# Designing a minibinder against a TNase-like protein

The target is a TNase-like domain-containing protein from Chloroflexota.

Target sequence: MRFSTRLLLISLVPLLIACTDSSEVVIDSQVETAVAATVGAQSNAEQQPPSSDGPPQTVIFCPDCQLVSVTGIVDGDTLDTTVGRVRLFGVDTPERGETCFTEATDFTRLLVGNQIRIENGPRLEDSFGRRLAYVYDASGNSIDVQLVAGGLATAWTQDGQHKDVLIGLEESARSNQAGCLWNRLDQGHGGSIDFDPFGPDRDCGDFGTWRESSDFFIAAGGPSSDPHRLDGDNDGVPCESLR

Starting minibinder: MKKYSREELVKAAIEKLEKYLEKVKEGKIKLGPLPEIKFSGEEGQLISLILGILQKNKEKAIKSLEKALEIVKEDKFKKNVSKKQLIFIIIVLK

The two are predicted to dock like this:
């Protein structure tokens, strides 16, 4: 505690080797400023994707949209907030019981934090009385965009001021096999892997056979890395109860 | 979300960037028109760079991927790249 305050101001380097992940710490406001400045300065020439000042296109960015507090995450496209339940206007995420439901829900939880910004589309409510809005993080960065580009949502195609952007992102995500929705495992594996090894937590009960669990375990980095904790006794064999 | 350590996420993000860069060099990635998308602040910098790769010609896409690798590999920047940015790289780049 006390030396982390002083050491962080004086010597960040020793803490990097100490297994303190943020280094803790080291994620201070002054380091944030340095990273932003470094990336900005170096992208002047080769750049910021098609120049930050590129074509005057429609931009999905809303740093001044109404800020509201999040009180709960219902699923990937539905939040509880201080202004009621909000359904994301631009996307459809998997429903409970469908493939990728957990992946989309967990990613939305990661993106949302404690506050969001909301922007009205052309329809203010759905037929269930939920508020429809495009959703942004507190800095004004689109959550709808990140879900679609991340292969965790499909784009809403029928209306909305951002539909063409989101449709294009879905086409790119499909074409690149991004995220849980579009991920197709390379044929170089010994079997079929239905889950993303780097996605949400999987338990042994999620697999139909031992081979499925073992293929997933190896694809996730096993036996040397066991991020899903499928090898509880660390003997290099996951999910022994499935054999 | 599973509790991956930062080090595990950094390793996975580097591997994804390296594999994707190789695929772009081999002409195996469809680079095509995307709308201009603006992300801002610390949380948006790598995301904006990754999204912008999909709009670029091959040469510019390679340069952006190399820059993203540099950012993720450098110790002084590794601490400032958020878990959300690392996870985005991992899920977007096949």
């Amino acid at each position: 505690m006390r030396f982390s305050t002083r050491l962080l101001l004086i010597s960040l380097v020793p803490l990097l080797i100490a297994c303190t992940d943020s280094s803790e710490v080291v994620i201070d406001s002054q380091v944030e400023t340095a990273v932003a400045a470094t990336v900005g300065a170096q992208s002047n020439a080769e750049q910021q994707p098609p120049s930050s000042d590129g074509p005057p296109q429609t931009v999905i960015f809303c740093p001044d949209c109404q800020l509201v507090s999040v009180t709960g995450i219902v699923d990937g496209d539905t939040l509880d907030t201080t202004v009621g339940r909000v359904r994301l206007f631009g996307v459809d995420t998997p429903e409970r019981g469908e493939t990728c439901f957990t992946e989309a829900t967990d990613f939305t939880r990661l993106l949302v934090g404690n506050q969001i910004r909301i922007e009205n589309g052309p329809r203010l409510e759905d037929s269930f009385g939920r508020r429809l809005a495009y959703v942004y993080d507190a800095s004004g960065n689109s959550i709808d965009v990140q879900l679609v580009a991340g292969g965790l949502a499909t784009a809403w195609t029928q209306d909305g001021q951002h539909k063409d952007v989101l449709i294009g992102l879905e086409e790119s995500a499909r074409s690149n096999q991004a995220g849980c929705l579009w991920n197709r495992l390379d044929q170089g594996h010994g079997g079929s892997i239905d889950f993303d090894p780097f996605g949400p937590d999987r338990d042994c009960g999620d697999f139909g056979t031992w081979r499925e669990s073992s293929d997933f375990f190896i694809a996730a980095g096993g036996p040397s890395s066991d991020p899903h904790r499928l090898d509880g006794d660390n003997d290099g064999v996951p999910c022994e109860s499935l054999r | 979300m599973k509790k991956y350590s930062r080090e595990e996420l950094v390793k996975a993000a580097i591997e994804k960037l390296e594999k994707y860069l190789e695929k772009v060099k081999e002409g195996k990635i469809k680079l095509g028109p995307l709308p201009e998308i603006k992300f801002s602040g610390e949380e948006g910098q790598l995301i904006s760079l990754i999204l912008g790769i999909l709009q670029k010609n091959k040469e510019k896409a390679i340069k952006s991927l190399e820059k993203a690798l540099e950012i993720v590999k450098e110790d002084k920047f590794k601490k400032n790249v958020s878990k959300k940015q690392l996870i985005f790289i991992i899920i977007v780049l096949k």

Every structure and outcome here is computed, and none is measured.

## Step 1: Positions 2 and 52

The binder changes K to F at position 2 and G to V at position 52, and is predicted to bind more weakly. Its loop residue K2 lies against target H228 and forms a salt bridge with target D201, which uncharged phenylalanine cannot do. Binder G52, in helix 2, has no consistent target contact, but branched valine could crowd that helix. The variant cannot be placed reliably, and the starting design stays.

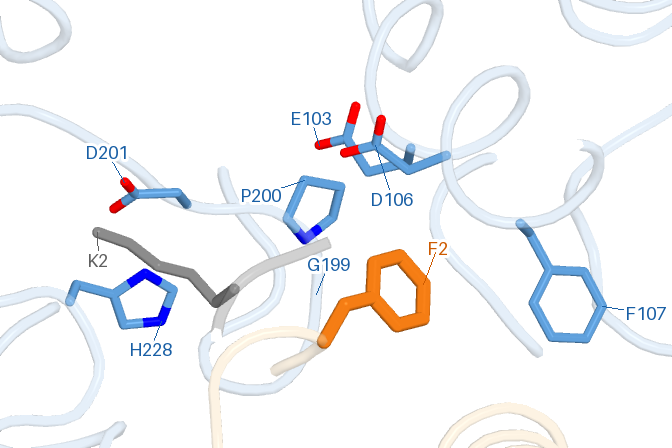
K to F at position 2 near target D201 and H228, with the old side chain gray, the new one orange and target residues blue. Here and below, any dashes link polar atoms that lie close in one sampled model; the discussion ignores those that don't recur across predictions.

## Step 2: Positions 48 and 84

Substituting S to Y at position 48 and K to M at position 84 gives a much poorer predicted binder, with no dependable pose. Binder K84, in helix 5, rests against target L110 and L111. Methionine should suit leucines, so these contacts do not explain the loss. Removing the charge may matter, as may putting a large ring in helix 2, where S48 makes no lasting target contact.

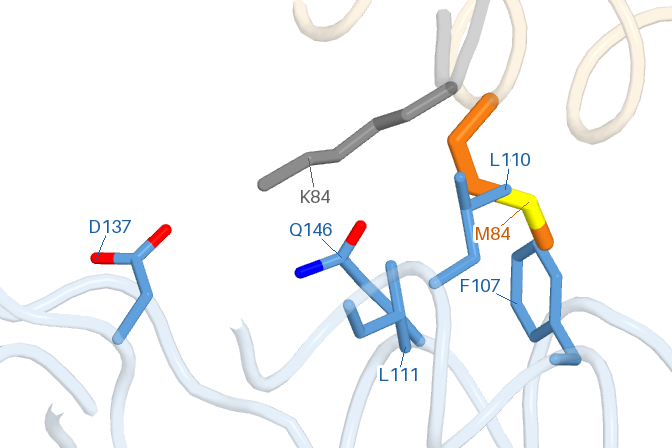
K to M at position 84, with target L110, L111 and D137.

## Step 3: Positions 3 and 34

With K to D at position 3 and L to T at position 34, the design is predicted to bind more tightly. Neither residue at position 3 holds a target contact. In a binder loop, L34 lies across target G168, L169 and S172, whereas the smaller T34 hydrogen-bonds to S172, plausibly a better match for that polar residue.

The pose also shifts: binder Y20 gains a hydrogen bond to target N176, and binder Y4 loses one to target H228. Both substitutions are carried forward in the best design so far.

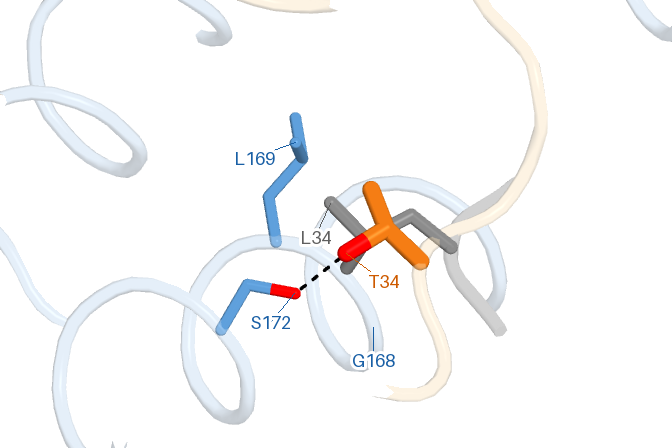
L to T at position 34, with target G168, L169 and S172.

## Step 4: Positions 43 and 90

The pair E to A at position 43 and I to V at position 90 is computed to be unfavorable. Alanine removes a negative charge from helix 2 near target D137, and V90 reaches target F198, whereas I90 now has no regular partner. Both changes look helpful, but the pose moves and binder I87 and I91 lose contact with target F107. That loss may outweigh the gains.

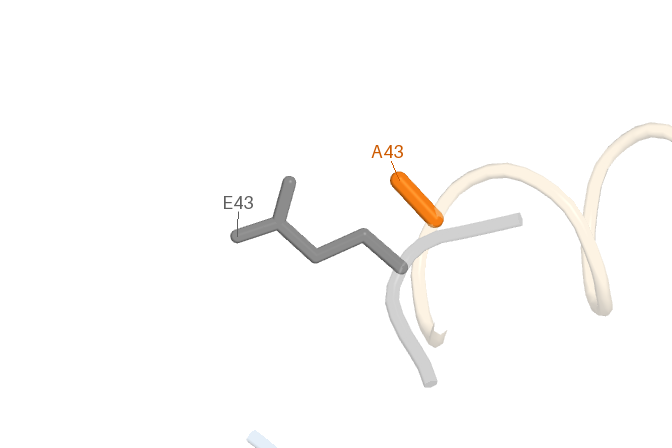
E to A at position 43, with no target residue close enough to draw.

## Step 5: Positions 8 and 63

Changing E to D at position 8 and K to Y at position 63 leaves the ranking essentially unchanged. These positions, in binder helices 1 and 3, keep no stable target contact before or after, which may explain the tolerance despite a shift in pose. Neither substitution is kept.

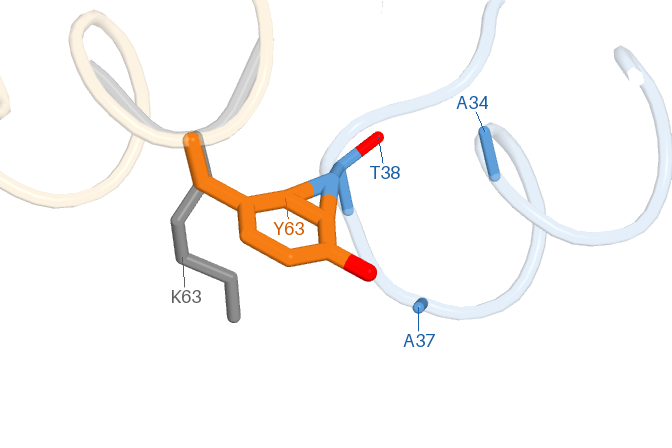
K to Y at position 63, with target A34, A37 and T38.

## Step 6: Positions 63 and 90

A variant with K to H at position 63 and I to L at position 90 ranks about level with the best design so far, which stays. Binder H63 finds no regular partner, while L90 in helix 5 meets target F198. As in step 4, reaching this ring brings no net gain, suggesting that the contact is of limited value.

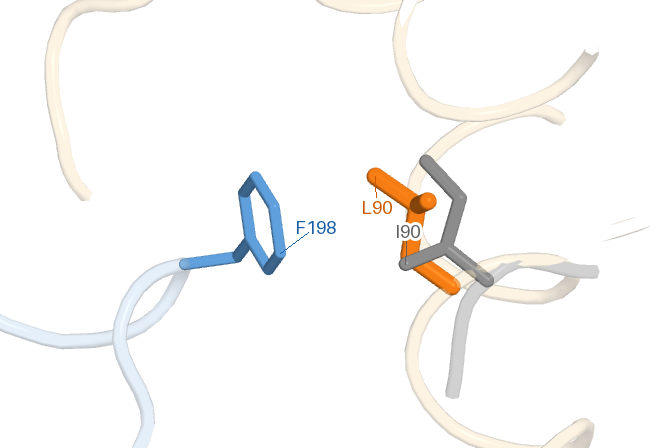
I to L at position 90, with target F198.

## Step 7: Positions 30 and 43

After K to E at position 30 and E to R at position 43, the design is expected to be a far weaker binder. Binder loop residue K30 only grazes target S175 and N176, and arginine at position 43 could in principle turn repulsion from target D137 into attraction. Yet no trustworthy pose emerges, and the contacts do not say why. Neither variant that removes E43 improves the design.

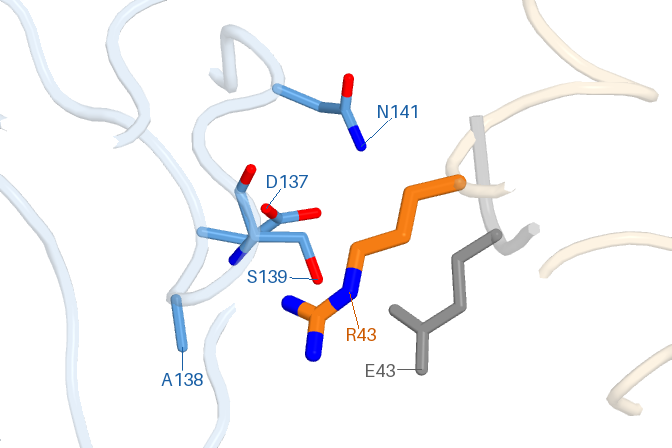
E to R at position 43, with target D137, S139 and N141.

## Step 8: Positions 47 and 88

The design with I to L at position 47 and F to L at position 88 ranks much lower, and its placement is uncertain. Binder I47 just brushes target Q146, but F88 in helix 5 nestles against target F107, Q146 and A149. Leucine lacks the broad aromatic face and may fill this site poorly, although the substitution at position 47 could contribute.

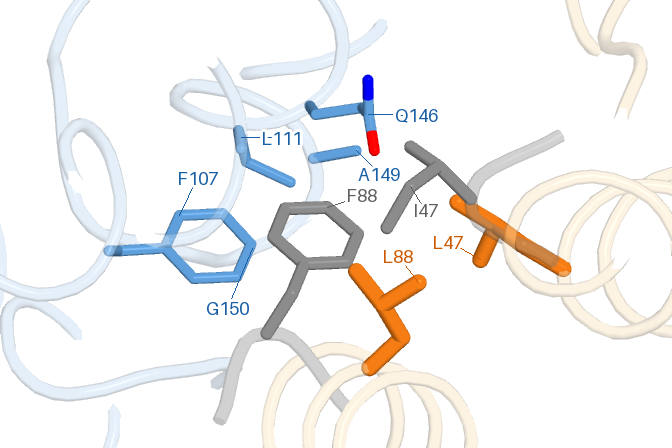
F to L at position 88 and I to L at position 47, with target F107, Q146 and A149.

## Step 9: Positions 4 and 20

Substituting Y to F at position 4 and Y to L at position 20 is computed to be strongly unfavorable. Binder Y4 has no persistent contact at this stage, while Y20 in helix 1 hydrogen-bonds to target N176. Leucine cannot make that bond and may also support the fold differently. With no reliable pose, the cause remains open.

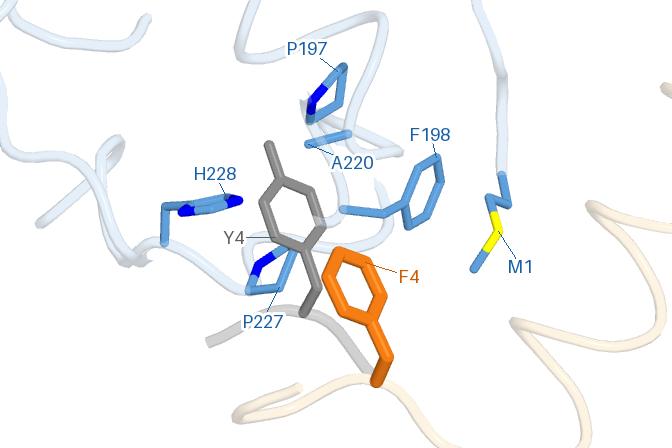
Y to F at position 4, with target P197, F198, P227 and H228.

## Step 10: Positions 8 and 70

Predicted binding is about the same with E to Y at position 8 and E to R at position 70. Neither of these helical binder positions engages the target steadily, before or after. The pose shifts and the backbone of binder V92 gains a hydrogen bond to target N176, without evident benefit. The substitutions are dropped.

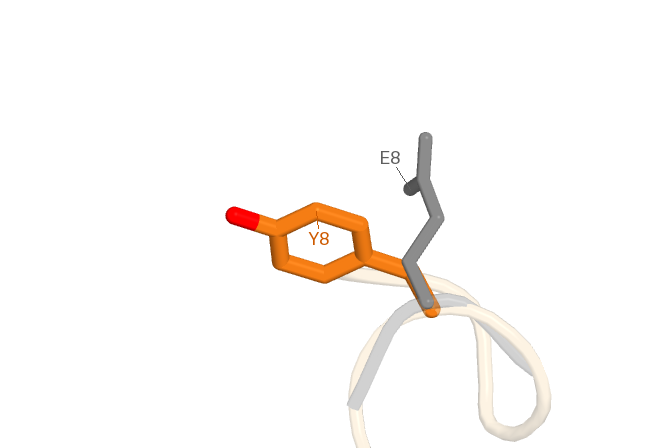
E to Y at position 8, with no target residue close enough to draw.

## Step 11: Positions 88 and 91

Combining F to G at position 88 with I to V at position 91 yields a much poorer predicted binder. Binder F88 and I91 both contact target F107, and I91 also meets target G150 and shares a backbone hydrogen bond with G179. Glycine removes the ring and tends to loosen helices, while valine shortens the neighboring side chain. The variant has no convincing pose, probably because this hydrophobic patch is depleted.

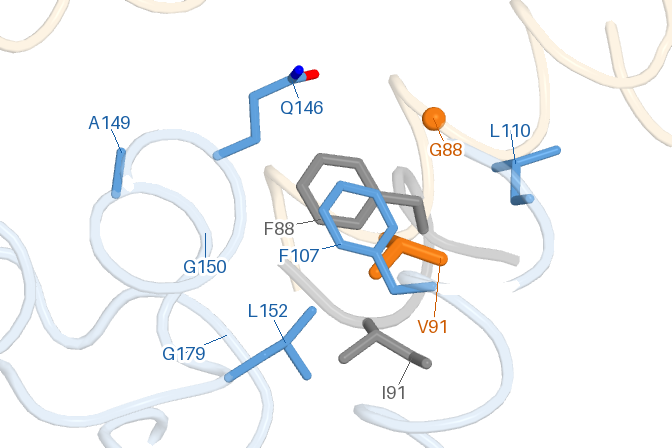
F to G at position 88 and I to V at position 91, with target F107, A149, G150 and G179.

## Step 12: Positions 29 and 37

With I to V at position 29 and I to V at position 37, the design ranks higher. Position 29 skims target N176 with either side chain. Further along the binder, loop residue I37 lies against target V165 and L169, whereas V37 meets I60 and V145 in a shifted pose. Binder E36 also gains a backbone hydrogen bond with target I60. The shorter side chain may let the loop settle differently, though its effect is not isolated. Both valines join the best design so far.

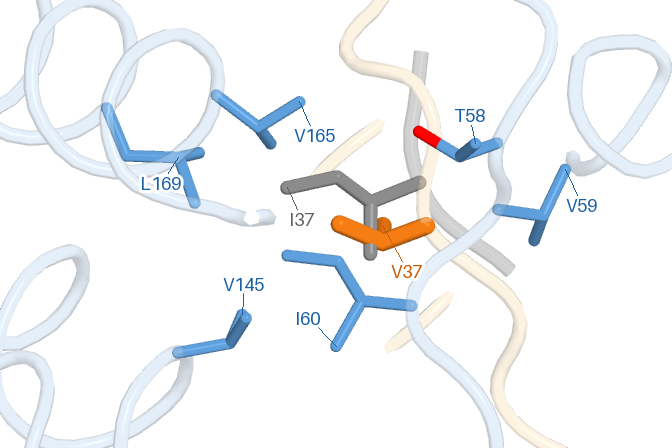
I to V at position 37, with target I60, V145, V165 and L169.

## Step 13: Positions 4 and 49

The substitutions Y to F at position 4 and L to K at position 49 are predicted to make binding far weaker, leaving the pose unresolved. Binder Y4 now touches target F198 and P227 and hydrogen-bonds to the backbone of P197. Phenylalanine lacks its hydroxyl, and lysine puts a charge where binder L49 meets nonpolar target A34. F4 also appears in step 9, but a second substitution accompanies it each time, so its own cost is unknown.

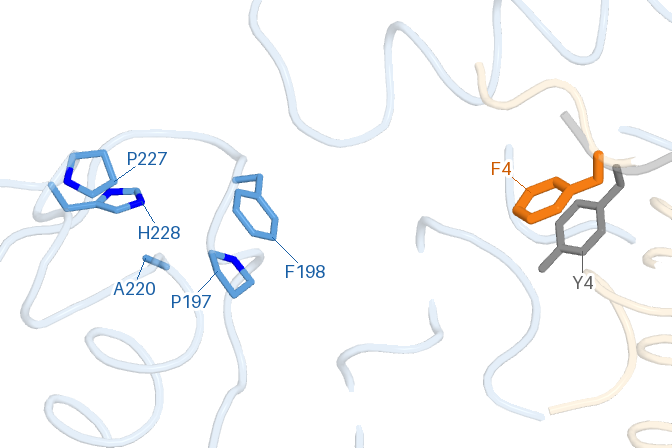
Y to F at position 4, with target P197, F198 and P227.

## Step 14: Positions 36 and 94

Changing E to Y at position 36 and K to D at position 94 ranks the design much lower. In a different pose, binder Y36 keeps the backbone bond to target I60 and adds contacts with target P49, P50 and Q57. At the binder's C-terminus, K94 lies along target Q177 and N183, which the shorter, acidic D94 scarcely reaches. The added ring contacts may come at the expense of a better overall fit.

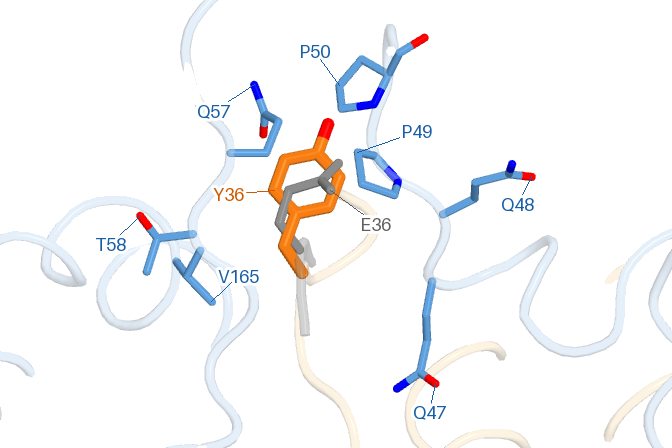
E to Y at position 36, with target P49, P50 and Q57.

## Step 15: Positions 40 and 91

With S to G at position 40 and I to L at position 91, the design is expected to be a stronger binder. Binder G40 gives up serine's contact with target F61 but keeps the backbone hydrogen bond to N141. Binder L91 retains isoleucine's contacts and extends them to target L152 and G179, suggesting a better shape match.

As the pose shifts, binder residues 36 to 38 release target I60, while binder T34 regains its hydrogen bond to target S172 and binder P35 meets target G168. Both substitutions are kept.

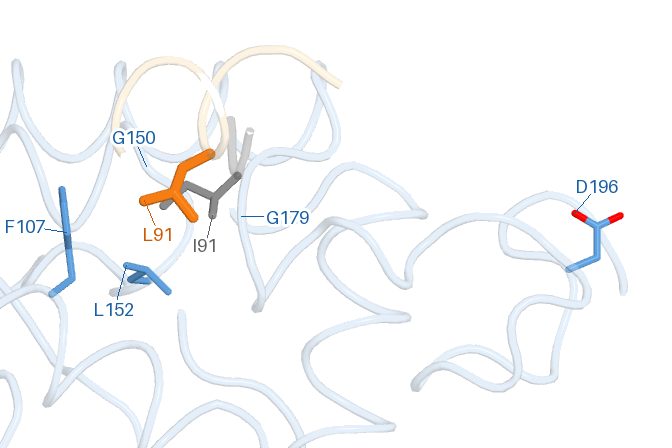
I to L at position 91, with target F107, G150, L152 and G179.

## What the target wants from a binder

The best design overall carries the substitutions from steps 3, 12 and 15. It ranks far above the start, and its interface is predicted with confidence.

Final sequence: MKDYSREELVKAAIEKLEKYLEKVKEGKVKLGPTPEVKFGGEEGQLISLILGILQKNKEKAIKSLEKALEIVKEDKFKKNVSKKQLIFIILVLK

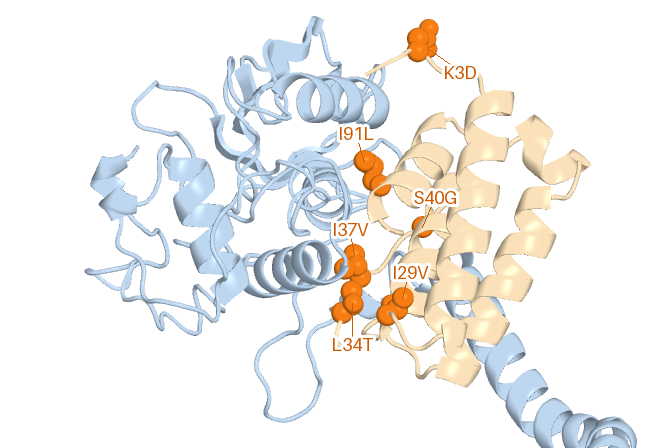
The final complex, with the target pale blue, the binder pale orange and side chains that differ from the start as orange spheres.

The predictions favor a hydrophobic face on binder helix 5, with I87, aromatic F88 and L91 gathered around target F107. Long lysines flank it: K84 meets target L110 and L111 and forms a salt bridge with D137, while K94 reaches target Q177 and N183.

They also favor compact residues in the binder loop from 34 to 40: polar T34 for target S172, nonpolar V37 for target V145 and L169, and G40, whose backbone bonds to target N141. Binder F39 supplies a ring against target V145 and Q146. Binder K63 and K67 end in salt bridges with target E24 and E32, although position 63 tolerates replacement earlier.

Since all substitutions come in pairs, individual preferences remain inferences. The predictions argue against shrinking binder F88, removing the lysines at 84 and 94, or stripping the hydroxyls from Y4 and Y20. They also discourage pursuing a new contact, such as one with target F198, at the expense of the patch around target F107.